Side-chain substitutions in a minibinder against a Pseudomonas DUF4952 protein

The target is a DUF4952 domain-containing protein from Pseudomonas.

Target sequence: MRPLITLALLLLCGALQAAPQCADFLGALGAYPKGIEYLGCRQEPELQTAPLIATYRVKGAEAGAAEGYLHHAFGMPRLLFICCMWDSFRHFHRAPQSGIGYEILMASEETPVNQRSQWARIEFFYITVSVDTLEP

Starting minibinder sequence: GLSGLDIFSKEEFEEIKKLYEKNKKSLSDKKLADIVAELILKIMERNKIKRANEKNAKYLFREFLYEVEFQ

Computed backbone of the complex, before any changes:
Amino acid sequence: MRPLITLALLLLCGALQAAPQCADFLGALGAYPKGIEYLGCRQEPELQTAPLIATYRVKGAEAGAAEGYLHHAFGMPRLLFICCMWDSFRHFHRAPQSGIGYEILMASEETPVNQRSQWARIEFFYITVSVDTLEP
Amino acid sequence: GLSGLDIFSKEEFEEIKKLYEKNKKSLSDKKLADIVAELILKIMERNKIKRANEKNAKYLFREFLYEVEFQ
């Protein structure tokens, strides 16, 4: 078999890997605090942009550190207590090295705890980081 | 990153706002969320929006609150 044909086939296989893939997106963006537990990534094909969504869990006692990290690293606003839970709302970050746009959200579970000083009484907060696979 | 509220027409947004404004001073936060999220859910179902459910309707209510009270 000619070496040029083998090399061309290998190059074609590489080009077929352009589509974004599910991954630990926070891990791809940098080292994050140990209190942030990666839960996995899945695609939501029924949403308009068919996004890949990485999900993380944080105990309430670690949520302040997690919020601070996301704010410092990506500019995510501080969570607000708005009707029944703490919520950052969706925050967009474009990674400067890759050019990839990430949508970041941090929120608590539903809770009567409405004071930041008492976040340790909240069992879990969740973080999602998503990447669109289709244009809006 | 687009706001989830973009799925509503201007008329639908005003319908949500009217119900919210009518009740915000007389209802607890939880009851207000329940009533307004129920309207949001009905609008989502009427428009055949995928994933029309209580959880997503309550998220949209919180986005609505952020828009009208914190912007």
């Amino acid at each position: 078999m000619r070496p040029l044909i083998t090399l061309a086939l290998l190059l074609l296989c590489g080009a077929l890997q352009a589509a974004p893939q599910c991954a630990d997106f926070l891990g791809a963006l940098g080292a994050y605090p140990k209190g942030i537990e990666y839960l996995g990534c899945r695609q939501e094909p029924e949403l308009q942009t068919a996004p890949l969504i990485a999900t993380y869990r944080v105990k309430g006692a670690e949520a302040g550190a997690a919020e601070g990290y996301l704010h410092h690293a990506f500019g995510m606003p501080r969570l607000l207590f708005i009707c029944c839970m703490w919520d950052s709302f969706r925050h967009f970050h474009r990674a400067p090295q890759s050019g990839i746009g990430y949508e970041i959200l941090m929120a608590s579970e539903e809770t009567p705890v409405n004071q930041r000083s008492q976040w340790a009484r909240i069992e879990f907060f969740y973080i999602t980081v998503s990447v669109d696979t289709l244009e809006p | 990153g687009l706001s989830g509220l973009d799925i509503f027409s201007k008329e639908e947004f005003e319908e949500i706002k009217k119900l919210y404004e009518k009740n915000k001073k007389s209802l607890s936060d939880k009851k207000l969320a329940d009533i307004v999220a129920e309207l949001i859910l009905k609008i989502m179902e009427r428009n055949k929006i995928k994933r029309a459910n209580e959880k997503n309707a309550k998220y949209l209510f919180r986005e609505f609150l952020y828009e009208v009270e914190f912007q």

Every structure and binding effect described here is a computed prediction, and none has been measured.

1. The starting design is the current lead, and Y66->N, in its third helix, underperforms it in silico. The binder's Y66 rests against the target's L80, I82 and F89, whereas the asparagine candidate cannot be placed reliably on the target. A short polar amide is probably a poor replacement for an aromatic ring on these hydrophobic side chains. Y66 stays.

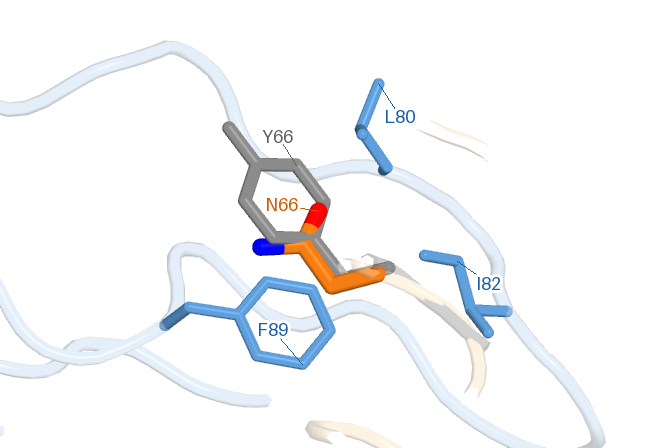
Y66->N is laid onto the earlier design's pose, with the old side chain gray, the new one orange and the target's L80, I82 and F89 blue. In every panel, a dashed line is a polar contact in that particular model; the description keeps to bonds found in a majority of the models.

2. A candidate combining A33->V in helix 2 with E63->D in helix 3 underperforms the current lead in silico. Before the change, the binder's A33 grazes the target's C83 and its E63 lies against the target's F89; afterward, no convincing complex emerges. Valine and aspartate both suit helices less well than the residues they replace, but their effects cannot be separated here. Neither is kept.

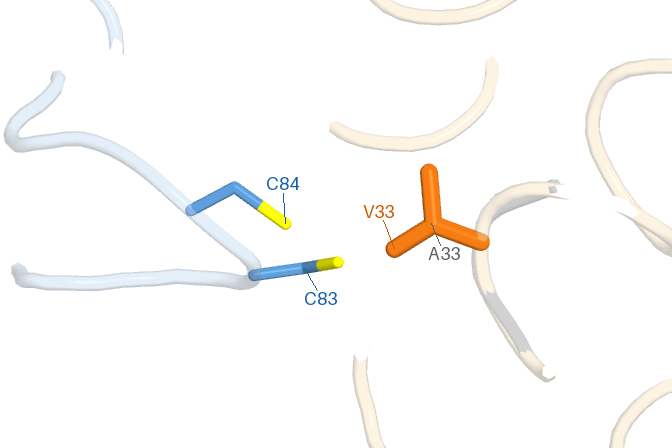
A33->V is laid onto the earlier design's pose beside the target's C83 and C84.

3. With Y59->W and F70->L, both in helix 3, the binder underperforms in silico. In the current lead, Y59 hydrogen-bonds to the target's R90 and sits against R90 and L105, while F70 covers the target's L80 and I82. The candidate has no dependable binding geometry. Tryptophan removes a hydroxyl and adds bulk, and leucine gives up a flat aromatic surface. Either could be responsible, and both are dropped.

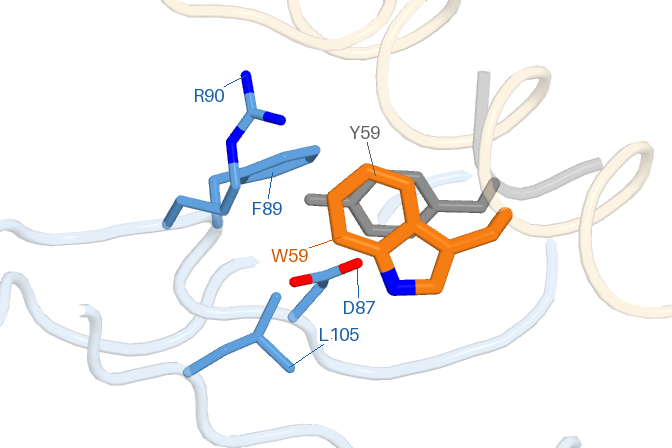
Y59->W is shown with the target's D87, F89, R90 and L105.

4. R62->Y, in helix 3, underperforms the current lead in silico. The binder's arginine does two jobs, lying along the target's I82, M85 and F89 while forming a salt bridge with D87. With tyrosine, the binder's placement becomes uncertain. A ring can supply hydrophobic surface but no positive charge, so losing the pairing with D87 is a plausible cause. R62 is retained.

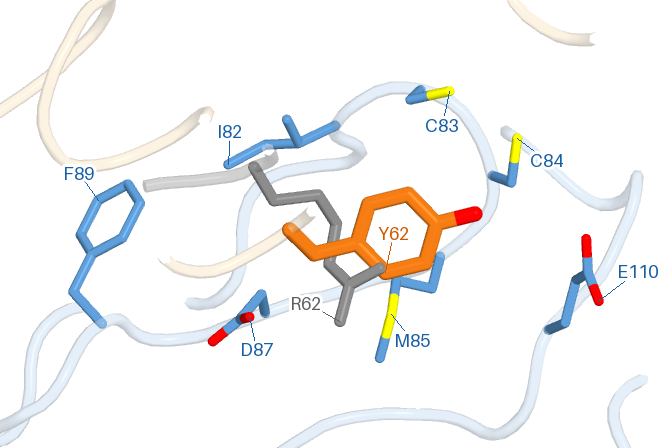
R62->Y appears among the target's I82, C83, C84, M85, D87, F89 and E110.

5. The helix 3 substitution L65->F yields a candidate that underperforms in silico. The binder's L65 meets the target's I82, and the phenylalanine version finds no trustworthy position on the target. A larger, more rigid side chain may be difficult to accommodate here, so the current lead stands.

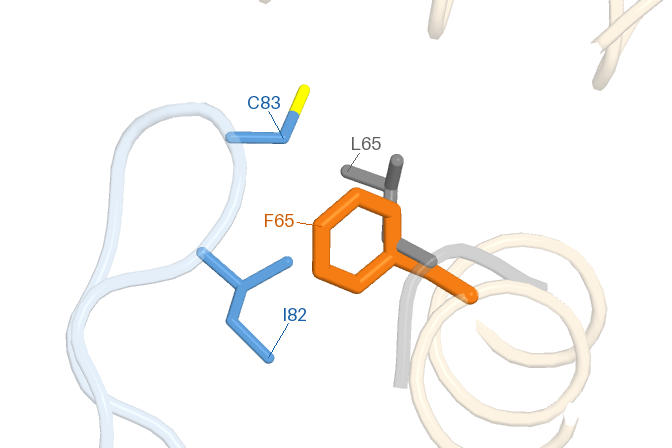
L65->F is drawn beside the target's I82 and C83.

6. When helix 3 carries Y66->W, the candidate underperforms the current lead in silico. The tyrosine's contacts with the target's L80, I82 and F89 give way to a complex too uncertain to interpret. Since both the smaller asparagine and the larger tryptophan fare worse, this position seems to depend on the size and shape of the ring. The tyrosine remains.

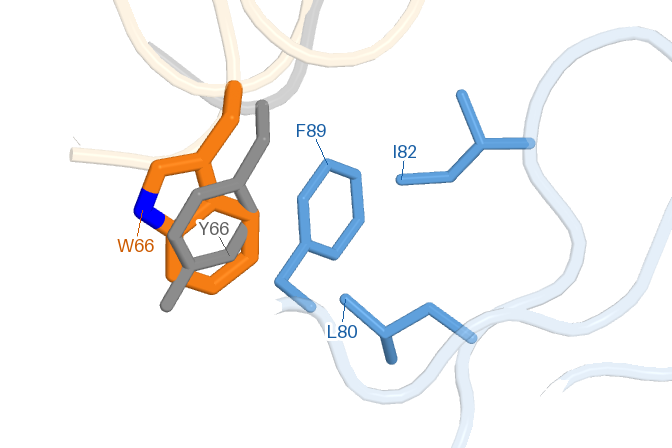
Y66->W is shown against the target's L80, I82 and F89.

7. A33->L, in helix 2, performs about level with the current lead in silico. Leucine makes fuller contact with the target's C83, which alanine only brushes. Elsewhere, the salt bridge between the binder's R51 and the target's E44 disappears. The gain and loss may offset each other, and the substitution is not carried forward.

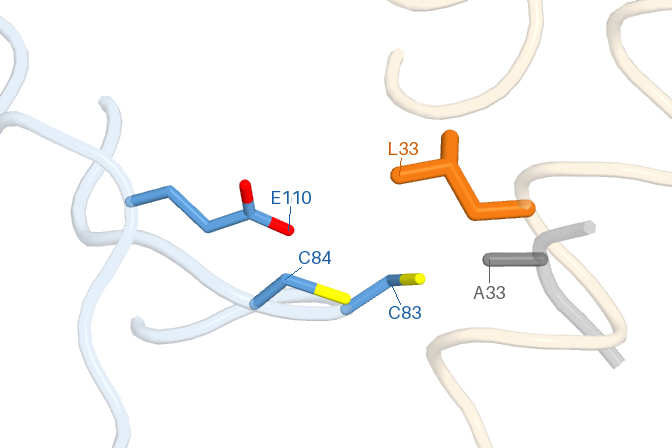
A33->L appears with the target's C83, C84 and E110.

8. The candidate bearing E63->L in helix 3 outperforms the current lead in silico. Both side chains lie against the target's F89, but leucine offers that ring a wholly nonpolar partner and probably avoids the cost of holding a charge beside it. A salt bridge also appears between the binder's K30 and the target's E110, and may contribute. This candidate becomes the current lead.

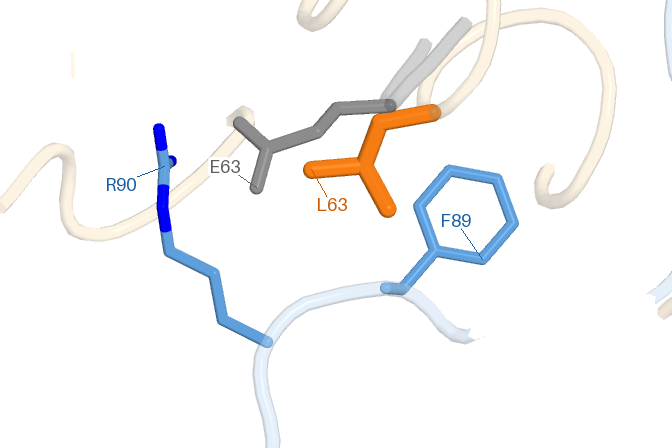
E63->L is drawn with the target's F89 and R90.

9. Y59->K, in helix 3, underperforms in silico. In the current lead, Y59 nestles against the target's F89 and R90 and hydrogen-bonds to the R90 backbone. Lysine keeps no lasting contact, and the binder's loop residues K50 and R51 also lose touch with the target's E46 and L47, respectively. A flexible charged chain apparently cannot stand in for the ring and its hydroxyl. Y59 is kept.

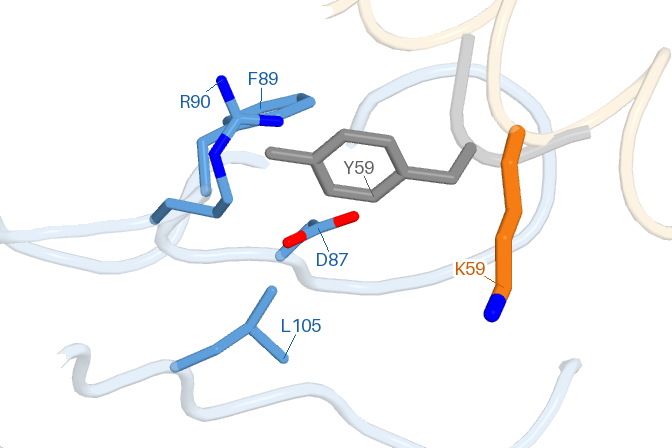
Y59->K is shown beside the target's D87, F89, R90 and L105.

10. With D29->W in helix 2, the candidate underperforms the current lead in silico. The binder's aspartate only skims the target's C83 and C84, and the much larger tryptophan manages just a glancing contact with C83. Such marginal contacts do not explain the decline, though they show that the added bulk brings no real packing. D29 stays.

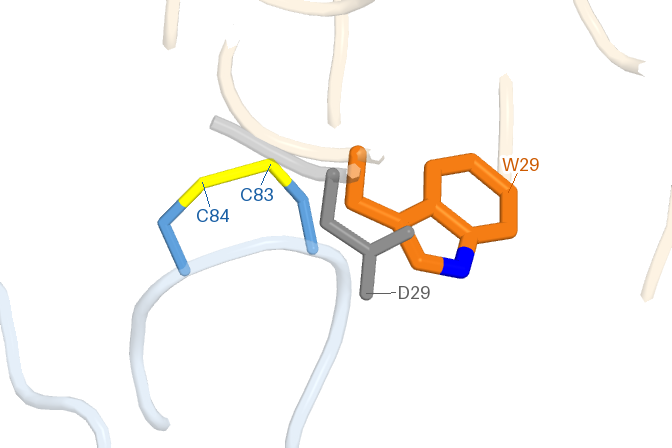
D29->W appears next to the target's C83 and C84.

11. L63->W, in helix 3, gives a binder that underperforms in silico. Tryptophan leans on the target's F89 as leucine does, so the contacts alone do not account for the difference. Taken with the advantage of leucine over glutamate, the result suggests a preference for a nonpolar side chain of moderate size. The current lead keeps L63.

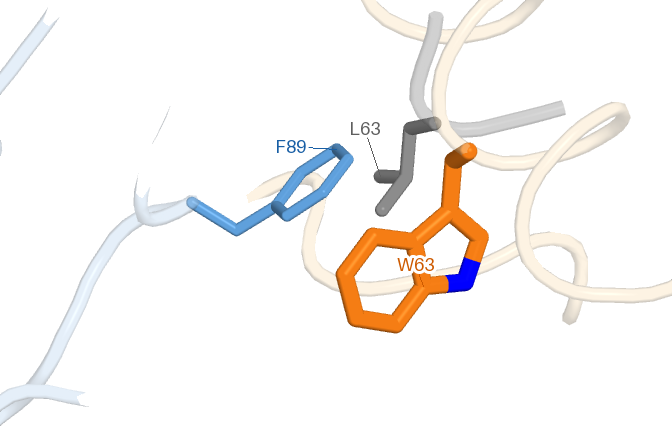
L63->W is drawn against the target's F89.

12. The helix 3 substitution L65->V outperforms the current lead in silico. Leucine touches the target's I82 and C83, while valine retains only I82. The binder's D29 and R62 now settle against C83, and its Y66 loses contact with I82. The smaller side chain may let neighboring residues seat themselves more favorably, a reading consistent with the poorer result for phenylalanine. The candidate, carrying L63 and V65, becomes the current lead.

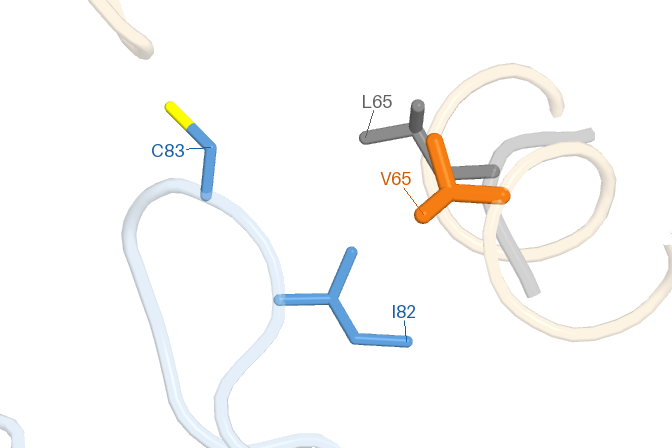
L65->V is shown with the target's I82 and C83.

13. Together, R51->D in a loop and F70->Y in helix 3 outperform the current lead in silico. The binder's R51 rests on the target's L47, whereas D51 only brushes L47 and Q48, and the neighboring K50 gains contact with Q48. At binder position 70, tyrosine keeps the phenylalanine's contact with the target's I82 but gives up L80. These shifts offer no clear reason for the gain, and neither substitution can be credited alone. Both pass into the current lead.

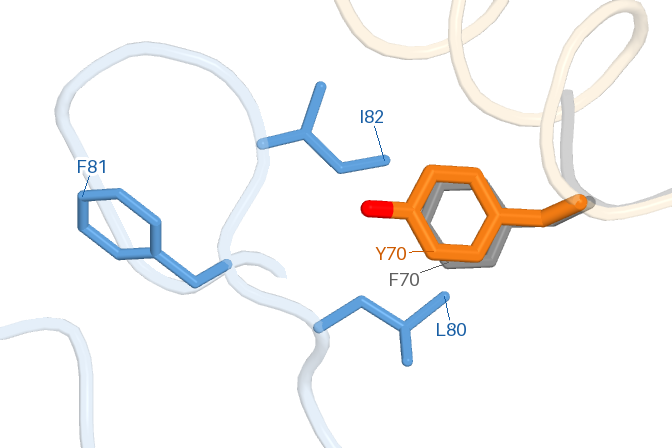
F70->Y appears beside the target's L80, F81 and I82.

14. Y59->E, in helix 3, underperforms the current lead by a wide margin in silico. The tyrosine's packing against the target's F89 and R90 is lost, along with its hydrogen bond to the R90 backbone. Although glutamate could in principle pair with that arginine, it forms no stable contact with the target. Opposite charge seems to be no substitute for the fit of the ring, and Y59 remains.

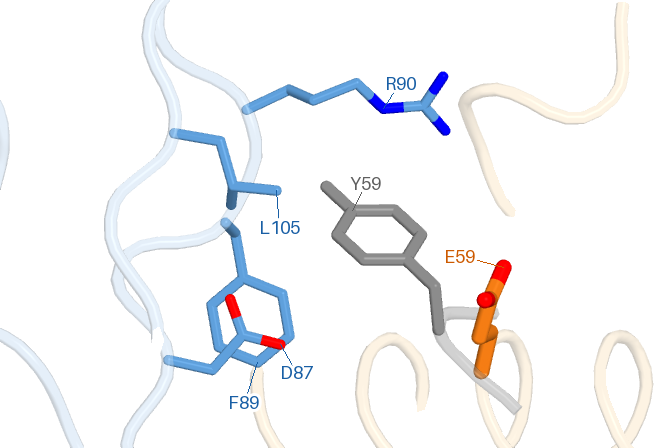
Y59->E is drawn among the target's D87, F89, R90 and L105.

15. Y59->K, now made in a current lead that includes D51, V65 and Y70, underperforms heavily in silico. Lysine again holds none of the tyrosine's contacts with the target's F89 and R90, and the binder's L63 also comes away from F89. The binder's K50 trades its contact with the target's Q48 for a salt bridge to E46, which evidently does not compensate. With both charges disfavored at position 59, the likely common cause is the loss of the tyrosine's packing and hydrogen bond. The substitution is discarded.

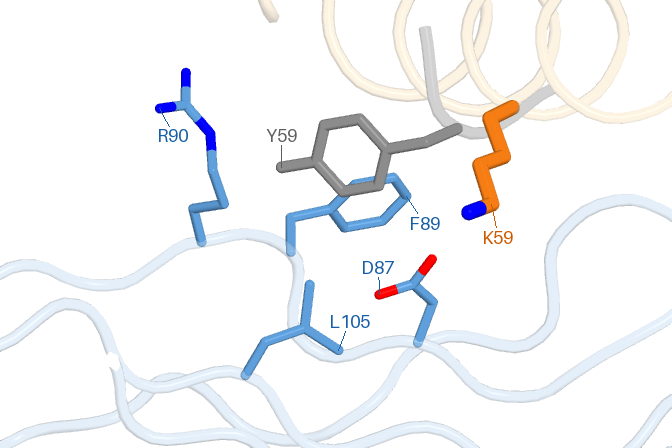
Y59->K is pictured with the target's D87, F89, R90 and L105.

16. A candidate with V65->F in helix 3 underperforms the current lead in silico. Both residues meet the target's I82, and new contacts appear elsewhere: the binder's K50 reaches the target's L47, its F61 reaches C83, and its Y70 hydrogen-bonds to the backbone of the target's F81. These additions leave the decline unexplained. Phenylalanine has now fared worse than both leucine and valine here, which points to a preference for a compact side chain. V65 is retained.

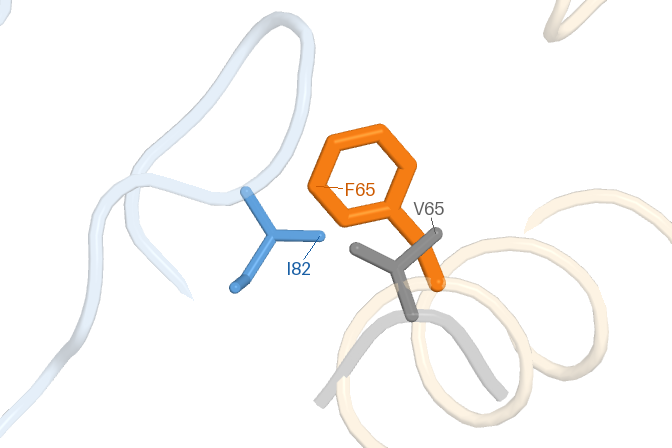
V65->F is shown next to the target's I82.

The best design overall is candidate 13, which carries R51->D, E63->L, L65->V and F70->Y. It far outperforms the starting design in silico, and its interface is predicted with confidence.

Final minibinder sequence: GLSGLDIFSKEEFEEIKKLYEKNKKSLSDKKLADIVAELILKIMERNKIKDANEKNAKYLFRLFVYEVEYQ

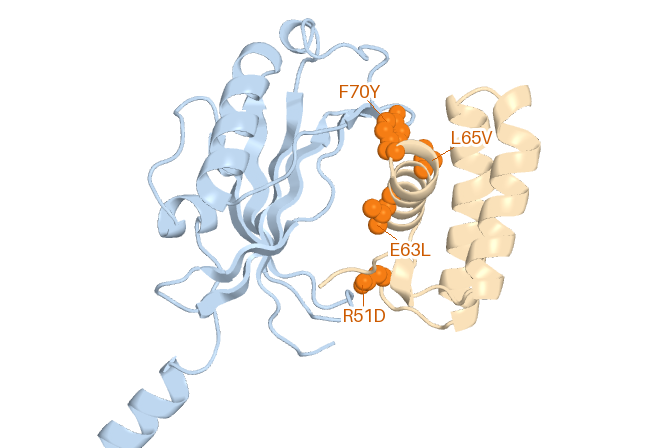
The whole final complex is shown with the target pale blue, the binder pale orange and the side chains that differ from the start as orange spheres.

Against this target, the predictions favor a helix that covers the hydrophobic strand residues L80, I82 and M85 and the loop residue F89, with polar partners for D87 and R90. On the binder, that means tyrosine at 59, to lie against F89 and R90 and hydrogen-bond to the R90 backbone, and arginine at 62, to combine hydrophobic packing with a salt bridge to D87. Position 63 does best with a medium-sized nonpolar residue, leucine, against F89, and position 65 with a compact valine against I82. Tyrosine at 66 covers L80 and F89. Tyrosine at 70 meets I82, although its advantage is seen only together with the binder's D51.

Other modelled contacts surround this helix. In helix 2, the binder's D29 and A33 touch the target's C83, and its K30 pairs with E110, while the binder's loop residue K50 meets Q48. At the binder's N-terminus, G1 and S3 make backbone hydrogen bonds to the target's D132 and R90, respectively, and L2 rests on the target's L47 and R90.

The predictions disfavor lysine or glutamate at binder position 59, tyrosine in place of the arginine at 62, and asparagine or tryptophan at 66. They also disfavor bulky aromatic residues at 29, 63 and 65, where a larger side chain gives weaker predicted binding even when it still reaches the target.